# Reshaping a nanobody against a PIN domain nuclease

A proline sits in a surface loop of the PIN domain nuclease from Rhodopirellula bahusiensis, with a lysine next door. This pairing of a nonpolar ring and a positive charge marks the site that our 125-residue nanobody faces.

Target sequence: MQVLCDTNILVRLANPGDPKHDLTLNALARLSKDGHKRVLVPQCLYEYHVVVTRPVQDNGLGLSGTRAIADIDQLIAINHLMDDEPGIFQKWKSTVGQFKVIGKQAHDARLVAAMDHHGLTCLLTFNDKHFKRFTHLRIVTPDDVVNGGLSGKEK

Starting nanobody: QVQLVETGGGLVQAGGSLRLSCAASGRSISDYDMAWFRQAPGTEREFVALITWKGTTSYADSVKGRFVISRDNDKNMAYLQMNSLKSEDTAIYYCGAIDDDPYDDDTGHYDKIYWGQGTQVTVSS

The predicted pose of the binder on its target:
């Protein structure tokens, strides 16, 4: 199964000192062991760059832009990038209207629109509560994956 | 916002045991991941143990098999049982509550960690 990795998964990989770093690695290792494929979309890489270059005092990792681009190159090399395509904006607009999305939740709706466009149905994220309304998607956390992989996790 | 107070630190001989407690107030910990970090003089704060709100645990390699993290949501408490203590375990231990709901933080996809004041653990040989 193709599994989209949300930004908050990627950031945990970049920071070995993060309390969720090892949990994230174990979840990704379990997905690989079970034969699942890791997928990215550009939105998560744009957001990754923001987080990892943000100053440490502002809840970022303080990395240089050069290092952040090197990280992104590595992420693209080991994962499957599904690039932006015409039509994602219209799916986003429809999603926002259908689910009455407001405020910052519009960013989550953009991710859902990209998933729907590419035929992706499974999202790996720590923010599963943000995606409850999108009941057509299978939302899993690293906690879920390490305890049971994707088996037994139904919508 | 959640406030955390650590207790149970002290002086203990190598090979001994100690149990740290983290009392939360202001908010229930049932929606938080709970973690312990430690900091020795001249070093950076380092991860020790995690227990997620779903009950999954994770440990730093240096403490695996010796430390046990637990939580009691009804008492609004988290705990760190430390066994087979070594001199290198000497540090200030901090409890952290990890809020993964970005609506409170305005950052979107980032955790915010609420820290306690810390409690000193000293392991003598």
């Amino acid at each position: 199964m193709q599994v989209l990795c949300d930004t908050n998964i990627l950031v945990r990989l970049a920071n070995p000192g993060d309390p969720k770093h090892d949990l994230t690695l174990n979840a990704l290792a379990r997905l690989s062991k079970d034969g699942h494929k890791r997928v990215l979309v550009p939105q998560c890489l744009y957001e990754y760059h923001v987080v990892v270059t943000r100053p440490v005092q502002d809840n970022g990792l303080g990395l240089s832009g050069t290092r952040a681009i090197a990280d992104i190159d590595q992420l693209i090399a080991i994962n499957h990038l599904m690039d932006d395509e015409p039509g994602i904006f219209q799916k986003w607009k429809s999603t926002v209207g259908q689910f009455k999305v407001i405020g910052k939740q519009a960013h989550d709706a953009r991710l859902v629109a990209a998933m729907d466009h590419h035929g992706l149905t499974c999202l790996l994220t720590f923010n599963d509560k943000h995606f409850k309304r999108f009941t057509h998607l299978r939302i899993v956390t690293p906690d879920d994956v390490v305890n049971g992989g994707l088996s037994g996790k139904e919508k | 916002q959640v406030q955390l107070v650590e207790t149970g630190g002290g002086l203990v001989q190598a090979g001994g045991s100690l149990r740290l407690s983290c009392a939360a107030s202001g908010r229930s910990i049932s929606d938080y991941d709970m973690a312990w970090f430690r900091q020795a003089p001249g070093t950076e704060r380092e991860f020790v143990a995690l227990i997620t709100w779903k009950g999954t645990t994770s440990y730093a390699d240096s403490v695996k098999g010796r430390f046990v993290i637990s939580r009691d949501n009804d008492k609004n408490m988290a705990y760190l049982q430390m066994n087979s203590l070594k001199s290198e375990d000497t540090a200030i231990y901090y409890c952290g509550a990890i809020d993964d709901d970005p609506y409170d933080d305005d950052t979107g996809h980032y955790d915010k960690i609420y820290w306690g004041q810390g409690t000193q653990v000293t392991v003598s040989s």

Nothing here is measured: the structures are computed, and each binding change reflects how a predictive model judges that variant's interface. Residues are numbered sequentially along each chain, not by an antibody scheme.

At the start, the binder's F37, F47, L50, I98 and I113 surround that proline, target P19. Its CDR2 loop meets the target's acidic D128, D143 and D144, while CDR3 reaches across to target R12, V51, N59 and K104. Each variant is built on, and compared with, the best design so far, which we call the baseline.

## The proline loop and the acidic patch

Applied to the baseline, D33->G with I113->L is predicted to disfavor binding strongly. In the binder, D33 of CDR1 forms a salt bridge with target K20, and I113 of CDR3 rests against target P19. Glycine removes the charge, while leucine moves a branch in the nonpolar side chain. The variant has no reliable pose, and the pair alone cannot tell us which swap matters. Neither is kept.

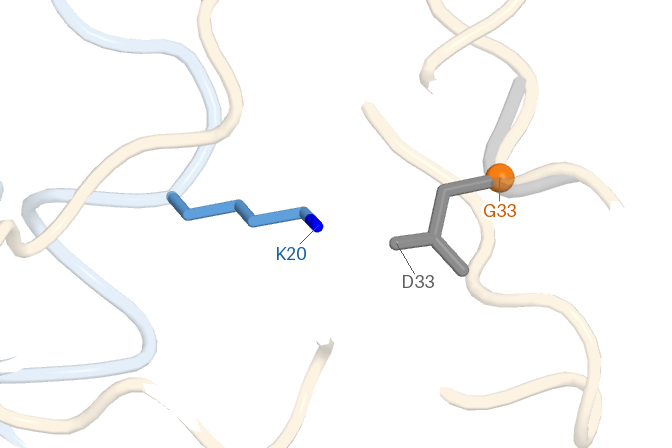
D33->G beside target K20, with the variant laid onto the earlier pose; in the close-ups, old side chains are gray, new ones orange and target residues blue. Throughout, dashed lines are the polar contacts of just the one model drawn; the description keeps to bonds found in a majority of the models.

Here's my read on K54->R with I98->E: probably a large loss in predicted affinity. Binder K54, in CDR2, pairs with target D128 and D144 and hydrogen bonds to T141. Binder I98, in CDR3, lies against target P19 and K20. Arginine keeps the charge on a bulkier tip, and glutamate brings a charge beside a nonpolar ring. Either might fit poorly, but no dependable pose emerges to check, so the baseline stands.

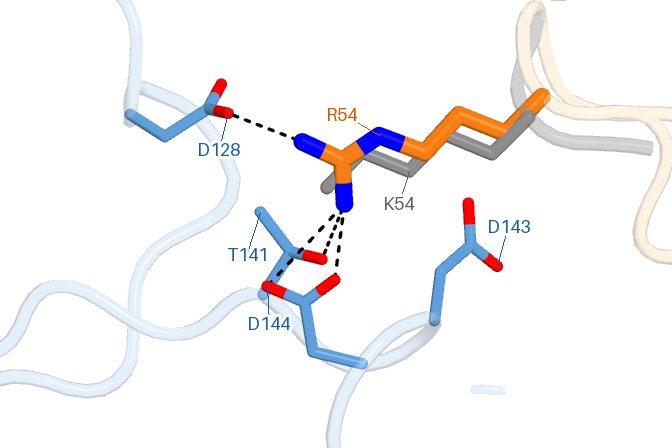
K54->R with target D128, T141, D143 and D144.

## CDR3 beside the target's R12 and N59

D111->G in the binder, compared with the baseline, produces tighter predicted binding. That may be surprising, because this aspartate forms salt bridges with target R12 and K20. Glycine keeps only the backbone hydrogen bond to target N59, but binder D100 takes over both bridges, and binder D101 gains a hydrogen bond to target H130. Removing one acid seems to let a better-placed one serve the same partners. G111 joins the baseline.

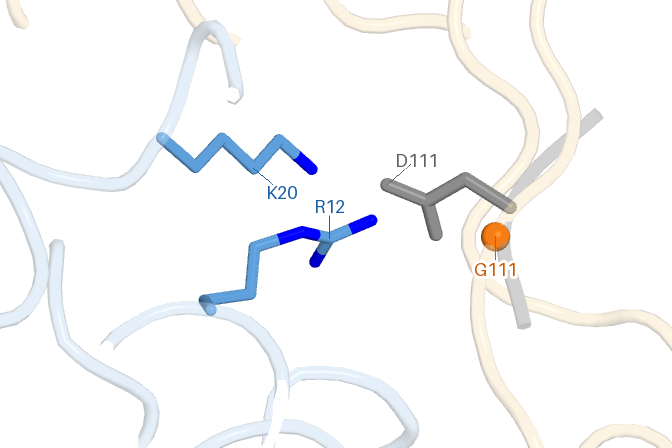
D111->G with target R12 and K20.

The T107->Y variant shows improved binding to the target in the model. The binder's threonine only grazes target V51, R54 and N59, whereas the tyrosine makes a backbone hydrogen bond to target R54. Any residue has a backbone, so this contact does not explain the preference for tyrosine, though the larger side chain may shift the loop. Y107 is carried forward.

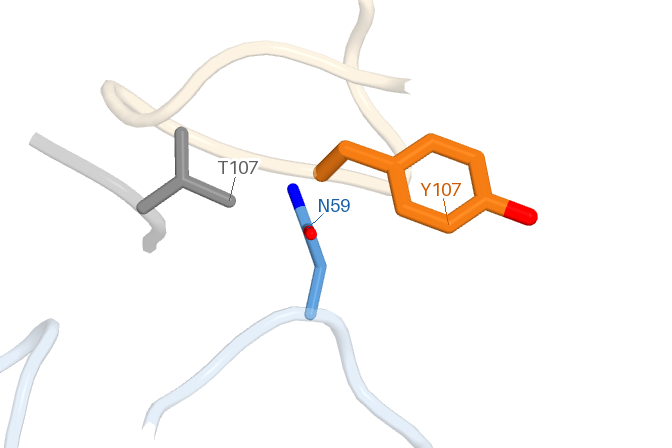
T107->Y near target N59, with the old binder laid onto the new pose.

As for Y110->Q, this binder is expected to hold the target much more loosely. Binder Y110 nestles among target V11, R12, V51, N59 and L61 and hydrogen bonds to D18. Glutamine still reaches V11, V51 and N59, but loses the other three, and binder K54 gives up its bridge to target D128. The pocket appears to suit a broad ring with a polar tip, so tyrosine stays.

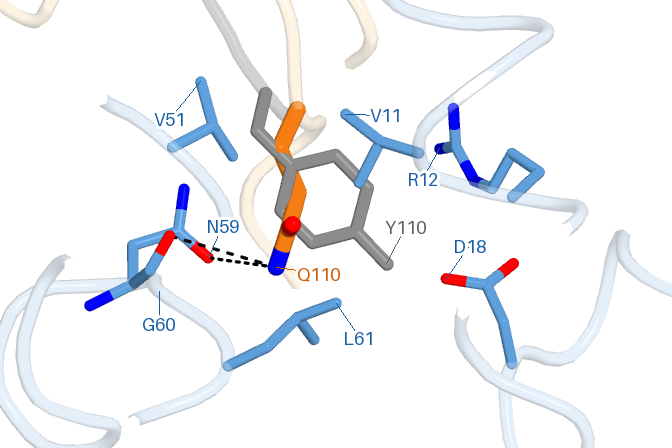
Y110->Q with target V11, R12, D18, V51, N59 and L61.

## CDR1 and the middle of CDR3

Next comes D33->G on its own, and the computed verdict is a large loss. Glycine can neither lean on target K20 nor pair with its charge, and again no trustworthy pose forms. The aspartate probably anchors the binder here, and it stays. Its removal could account for the first variant's result, which leaves the effect of I113->L unknown.

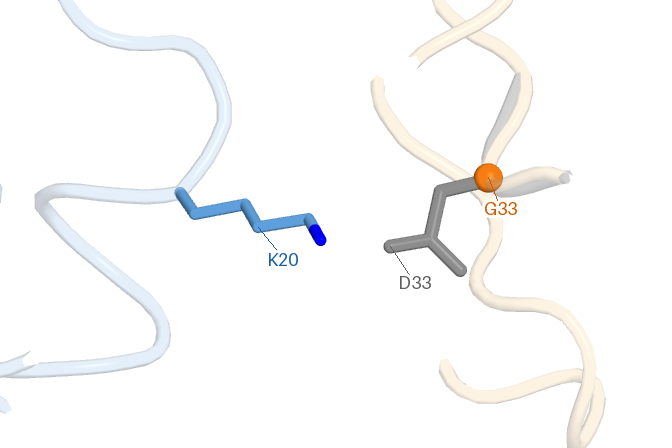
D33->G beside target K20, with the variant laid onto the earlier pose.

Applied to the baseline, Y103->M is predicted to be about neutral for binding. The binder's tyrosine lies against target K104, Q105 and H130 and hydrogen bonds to target D108. Methionine retains only a backbone hydrogen bond to K104. Since so much disappears at no clear cost, the ring's contacts seem to contribute little overall. The baseline is unchanged.

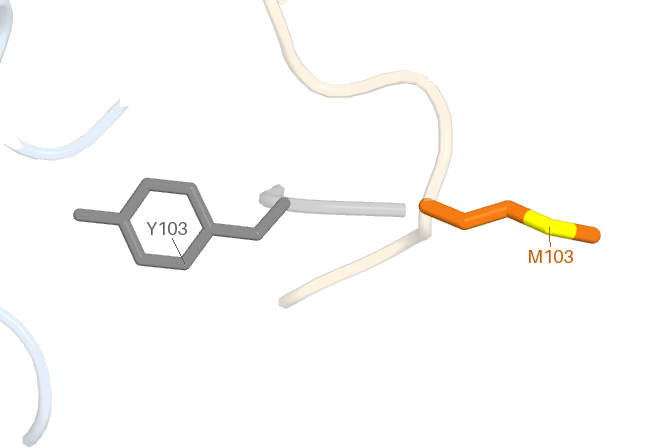
Y103->M, with the old binder laid onto the new pose and no target residue close enough to draw.

My read on P102->V with G108->P is a probable gain in predicted affinity. Binder P102 has no lasting target contact, and valine merely brushes target H130. Binder G108 hardly reaches target R54, while proline settles against target E47, V50 and V51 and makes a backbone hydrogen bond to R54. Binder D101 also gains contacts with target K129 and H130, though it nears the like-charged D128.

Proline may stiffen the loop while covering the two valines, but removing the other proline could matter too. The credit belongs to the pair, and both swaps enter the baseline.

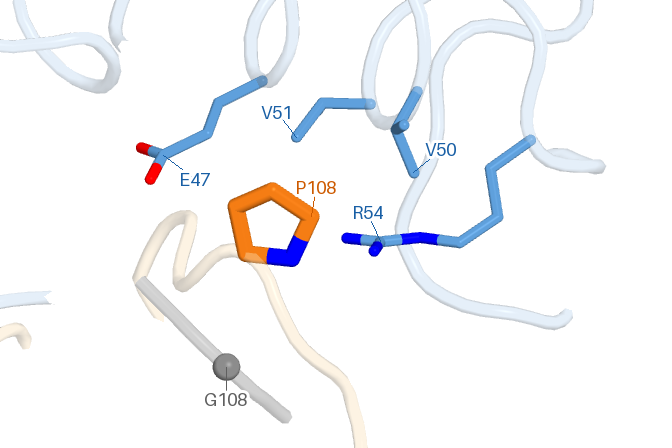
G108->P with target E47, V50, V51 and R54, with the old binder laid onto the new pose.

I29->L in the binder produces predicted binding roughly equivalent to the baseline's. Neither side chain at this CDR1 position touches the target consistently. Elsewhere, binder Y107 loses a hydrogen bond to target H107, and binder D106 approaches target D58, with no evident net effect. The swap is not adopted.

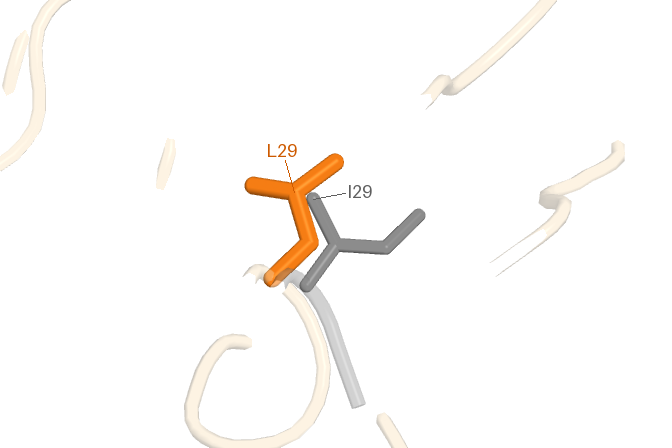
I29->L, with no target residue close enough to draw.

The Y103->K variant shows essentially unchanged binding in the model. Like methionine, lysine gives up the ring's contacts with target K104, Q105, D108 and H130 and makes just a backbone hydrogen bond to K104. It forms no salt bridge with D108. This position seems tolerant of long side chains, charged or not, and tyrosine remains.

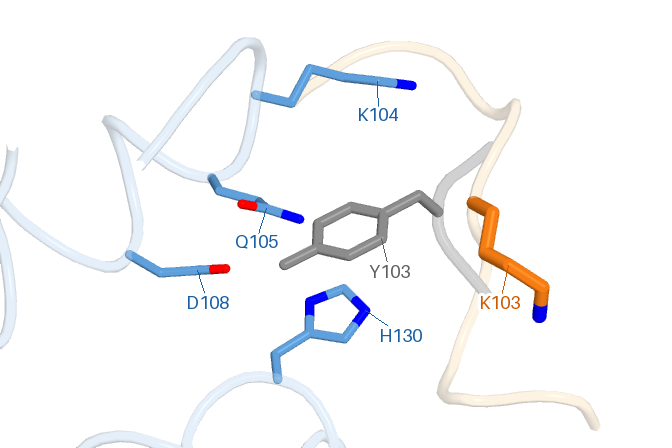
Y103->K with target K104, Q105, D108 and H130.

## The target's E47 helix and its neighbors

With Y107->L, the binder is expected to hold the target more loosely. In the current baseline, binder Y107 both presses against and hydrogen bonds to target E47 and H107. Leucine lies on target V50 and V51 instead, and binder P108 loses its contacts with target E47 and R54. New salt bridges from binder D101, D104 and D105 do not make up the difference. Tyrosine probably offers a mix of reach and polarity that both threonine and leucine lack, and it is retained.

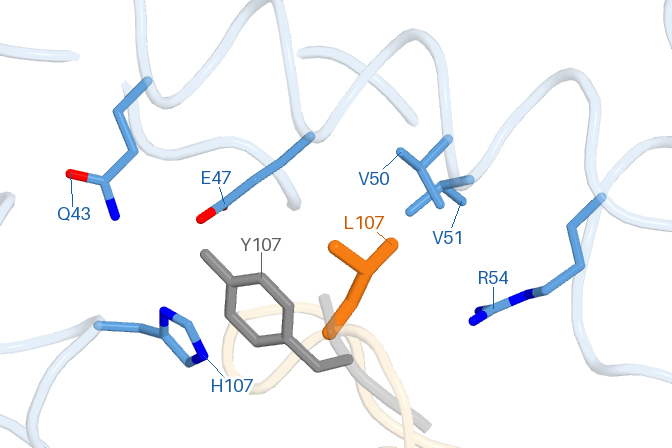
Y107->L with target E47, V50, V51, R54 and H107.

For I98->V with Y110->G, the computed verdict is a large loss. In the binder, the shorter valine keeps target K20 but lets go of P19. Glycine vacates the tyrosine's pocket among target V11, R12, V51 and N59, and the hydrogen bonds to N15, D18 and N59 vanish. The earlier glutamine result makes position 110 the likelier cause, although these swaps are not separated. Both are dropped.

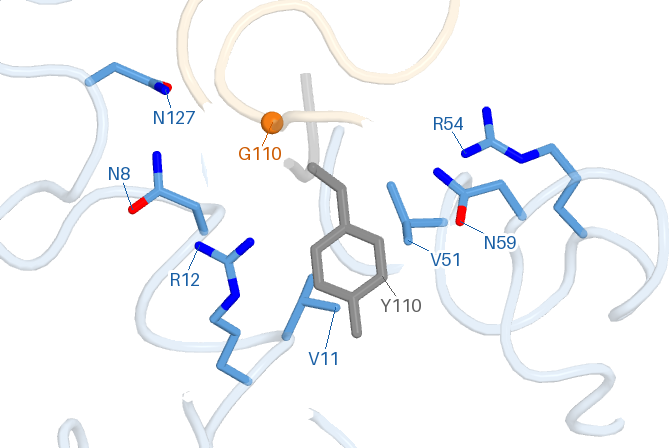
Y110->G with target V11, R12, V51, R54 and N59.

Applied to the baseline, A35->R with Y103->S is predicted to disfavor binding heavily, leaving no credible pose. Binder A35 sits at the fringe of target P19, where a long, charged arginine could crowd the interface. Serine removes the binder's ring from target K104, Q105 and H130. Methionine and lysine are tolerated there, which casts suspicion on the arginine, but serine is much smaller and is not tested alone. The baseline holds.

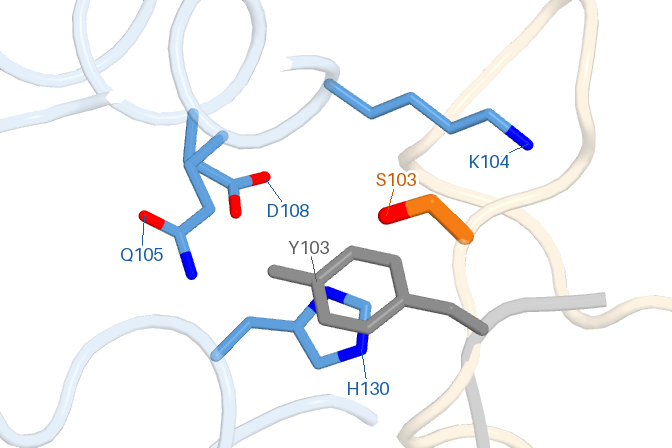
Y103->S with target K104, Q105, D108 and H130.

## CDR3's acidic stretch, CDR2 and the proline loop

My read on D106->E is probably no real difference in predicted affinity. The binder's aspartate only skims target R54, D58, N59 and K104. The longer glutamate rests on R54 but also comes close to the negative D58, so attraction and repulsion may cancel. Aspartate stays.

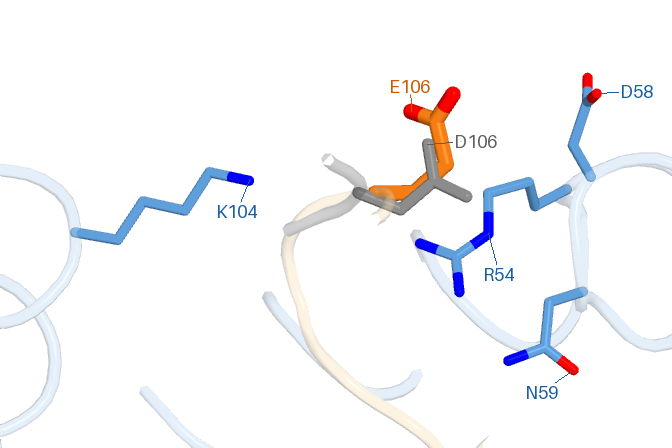
D106->E with target R54, D58, N59 and K104.

T52->R with P108->K in the binder produces far looser predicted binding than the baseline. Binder T52, in CDR2, hydrogen bonds to target D143. Arginine makes that a salt bridge and reaches target L23 and F126, but lands near the positive K20. At binder position 108, lysine pairs with target D6, E47 and D108 while losing proline's contacts with V50, V51 and R54.

Binder D105, Y107 and Y110 each lose a hydrogen bond as well. The new charge pairs may come at the expense of the loop's overall fit, though neither swap can be singled out. Neither is kept.

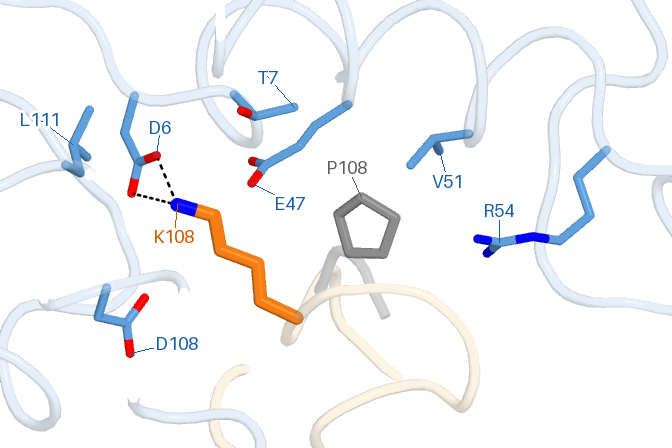
P108->K with target D6, E47, V51, R54 and D108.

The I98->N variant shows about the same modelled binding as the baseline. Asparagine trades isoleucine's packing on target P19 and K20 for hydrogen bonds to target R12 and K20. Binder L50 moves onto P19, while binder Y110 and G111 each lose a contact with target N59. Polar contacts apparently can stand in for nonpolar ones here, but without a clear gain, isoleucine remains.

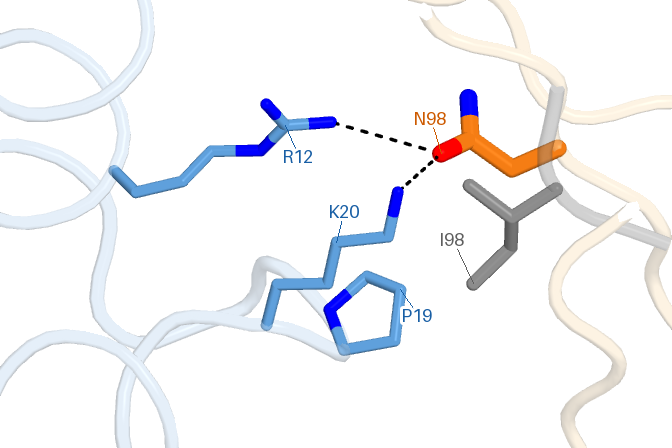
I98->N with target R12, P19 and K20.

## What this target wants from a binder

The best design carries P102->V, T107->Y, G108->P and D111->G, all in CDR3. It is predicted to bind far better than the starting nanobody, with a confidently modelled interface.

Final nanobody: QVQLVETGGGLVQAGGSLRLSCAASGRSISDYDMAWFRQAPGTEREFVALITWKGTTSYADSVKGRFVISRDNDKNMAYLQMNSLKSEDTAIYYCGAIDDDVYDDDYPHYGKIYWGQGTQVTVSS

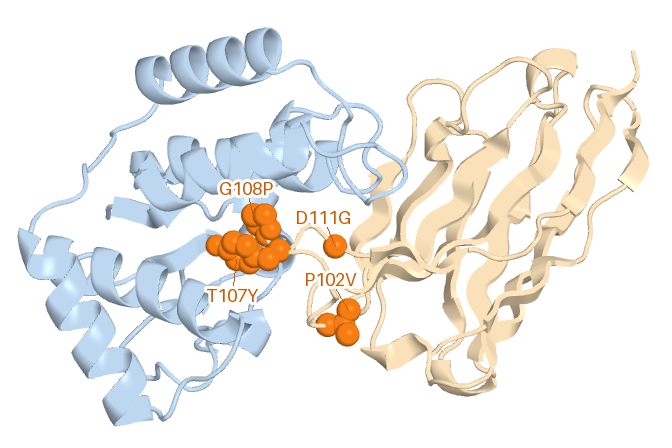
The whole final complex, with the target pale blue, the binder pale orange and the side chains that differ from the start as orange spheres.

The predictions favor an acid at binder position 33 facing target K20, and a tyrosine at 110 in the pocket by target V11, R12 and V51. They also favor glycine at 111, with binder D100 serving target R12 and K20, and tyrosine at 107 against target E47 and H107. Binder P108 covers target V50 and V51, though its benefit is seen only together with V102.

In the final model, binder F37, F47, I98 and I113 give target P19 a nonpolar seat, and the polar T52, K54 and T56 meet the target's patch around D143. Binder positions 29, 98, 103 and 106 each accept at least one alternative with little predicted change.

The predictions argue against removing the binder's D33, replacing Y110 with a smaller residue, or putting leucine at 107. Every variant that introduces arginine also fares much worse, though always alongside a second swap. Extra salt bridges alone are a poor guide on this surface, where the models appear to prefer a well-seated CDR3 and a few well-placed charges.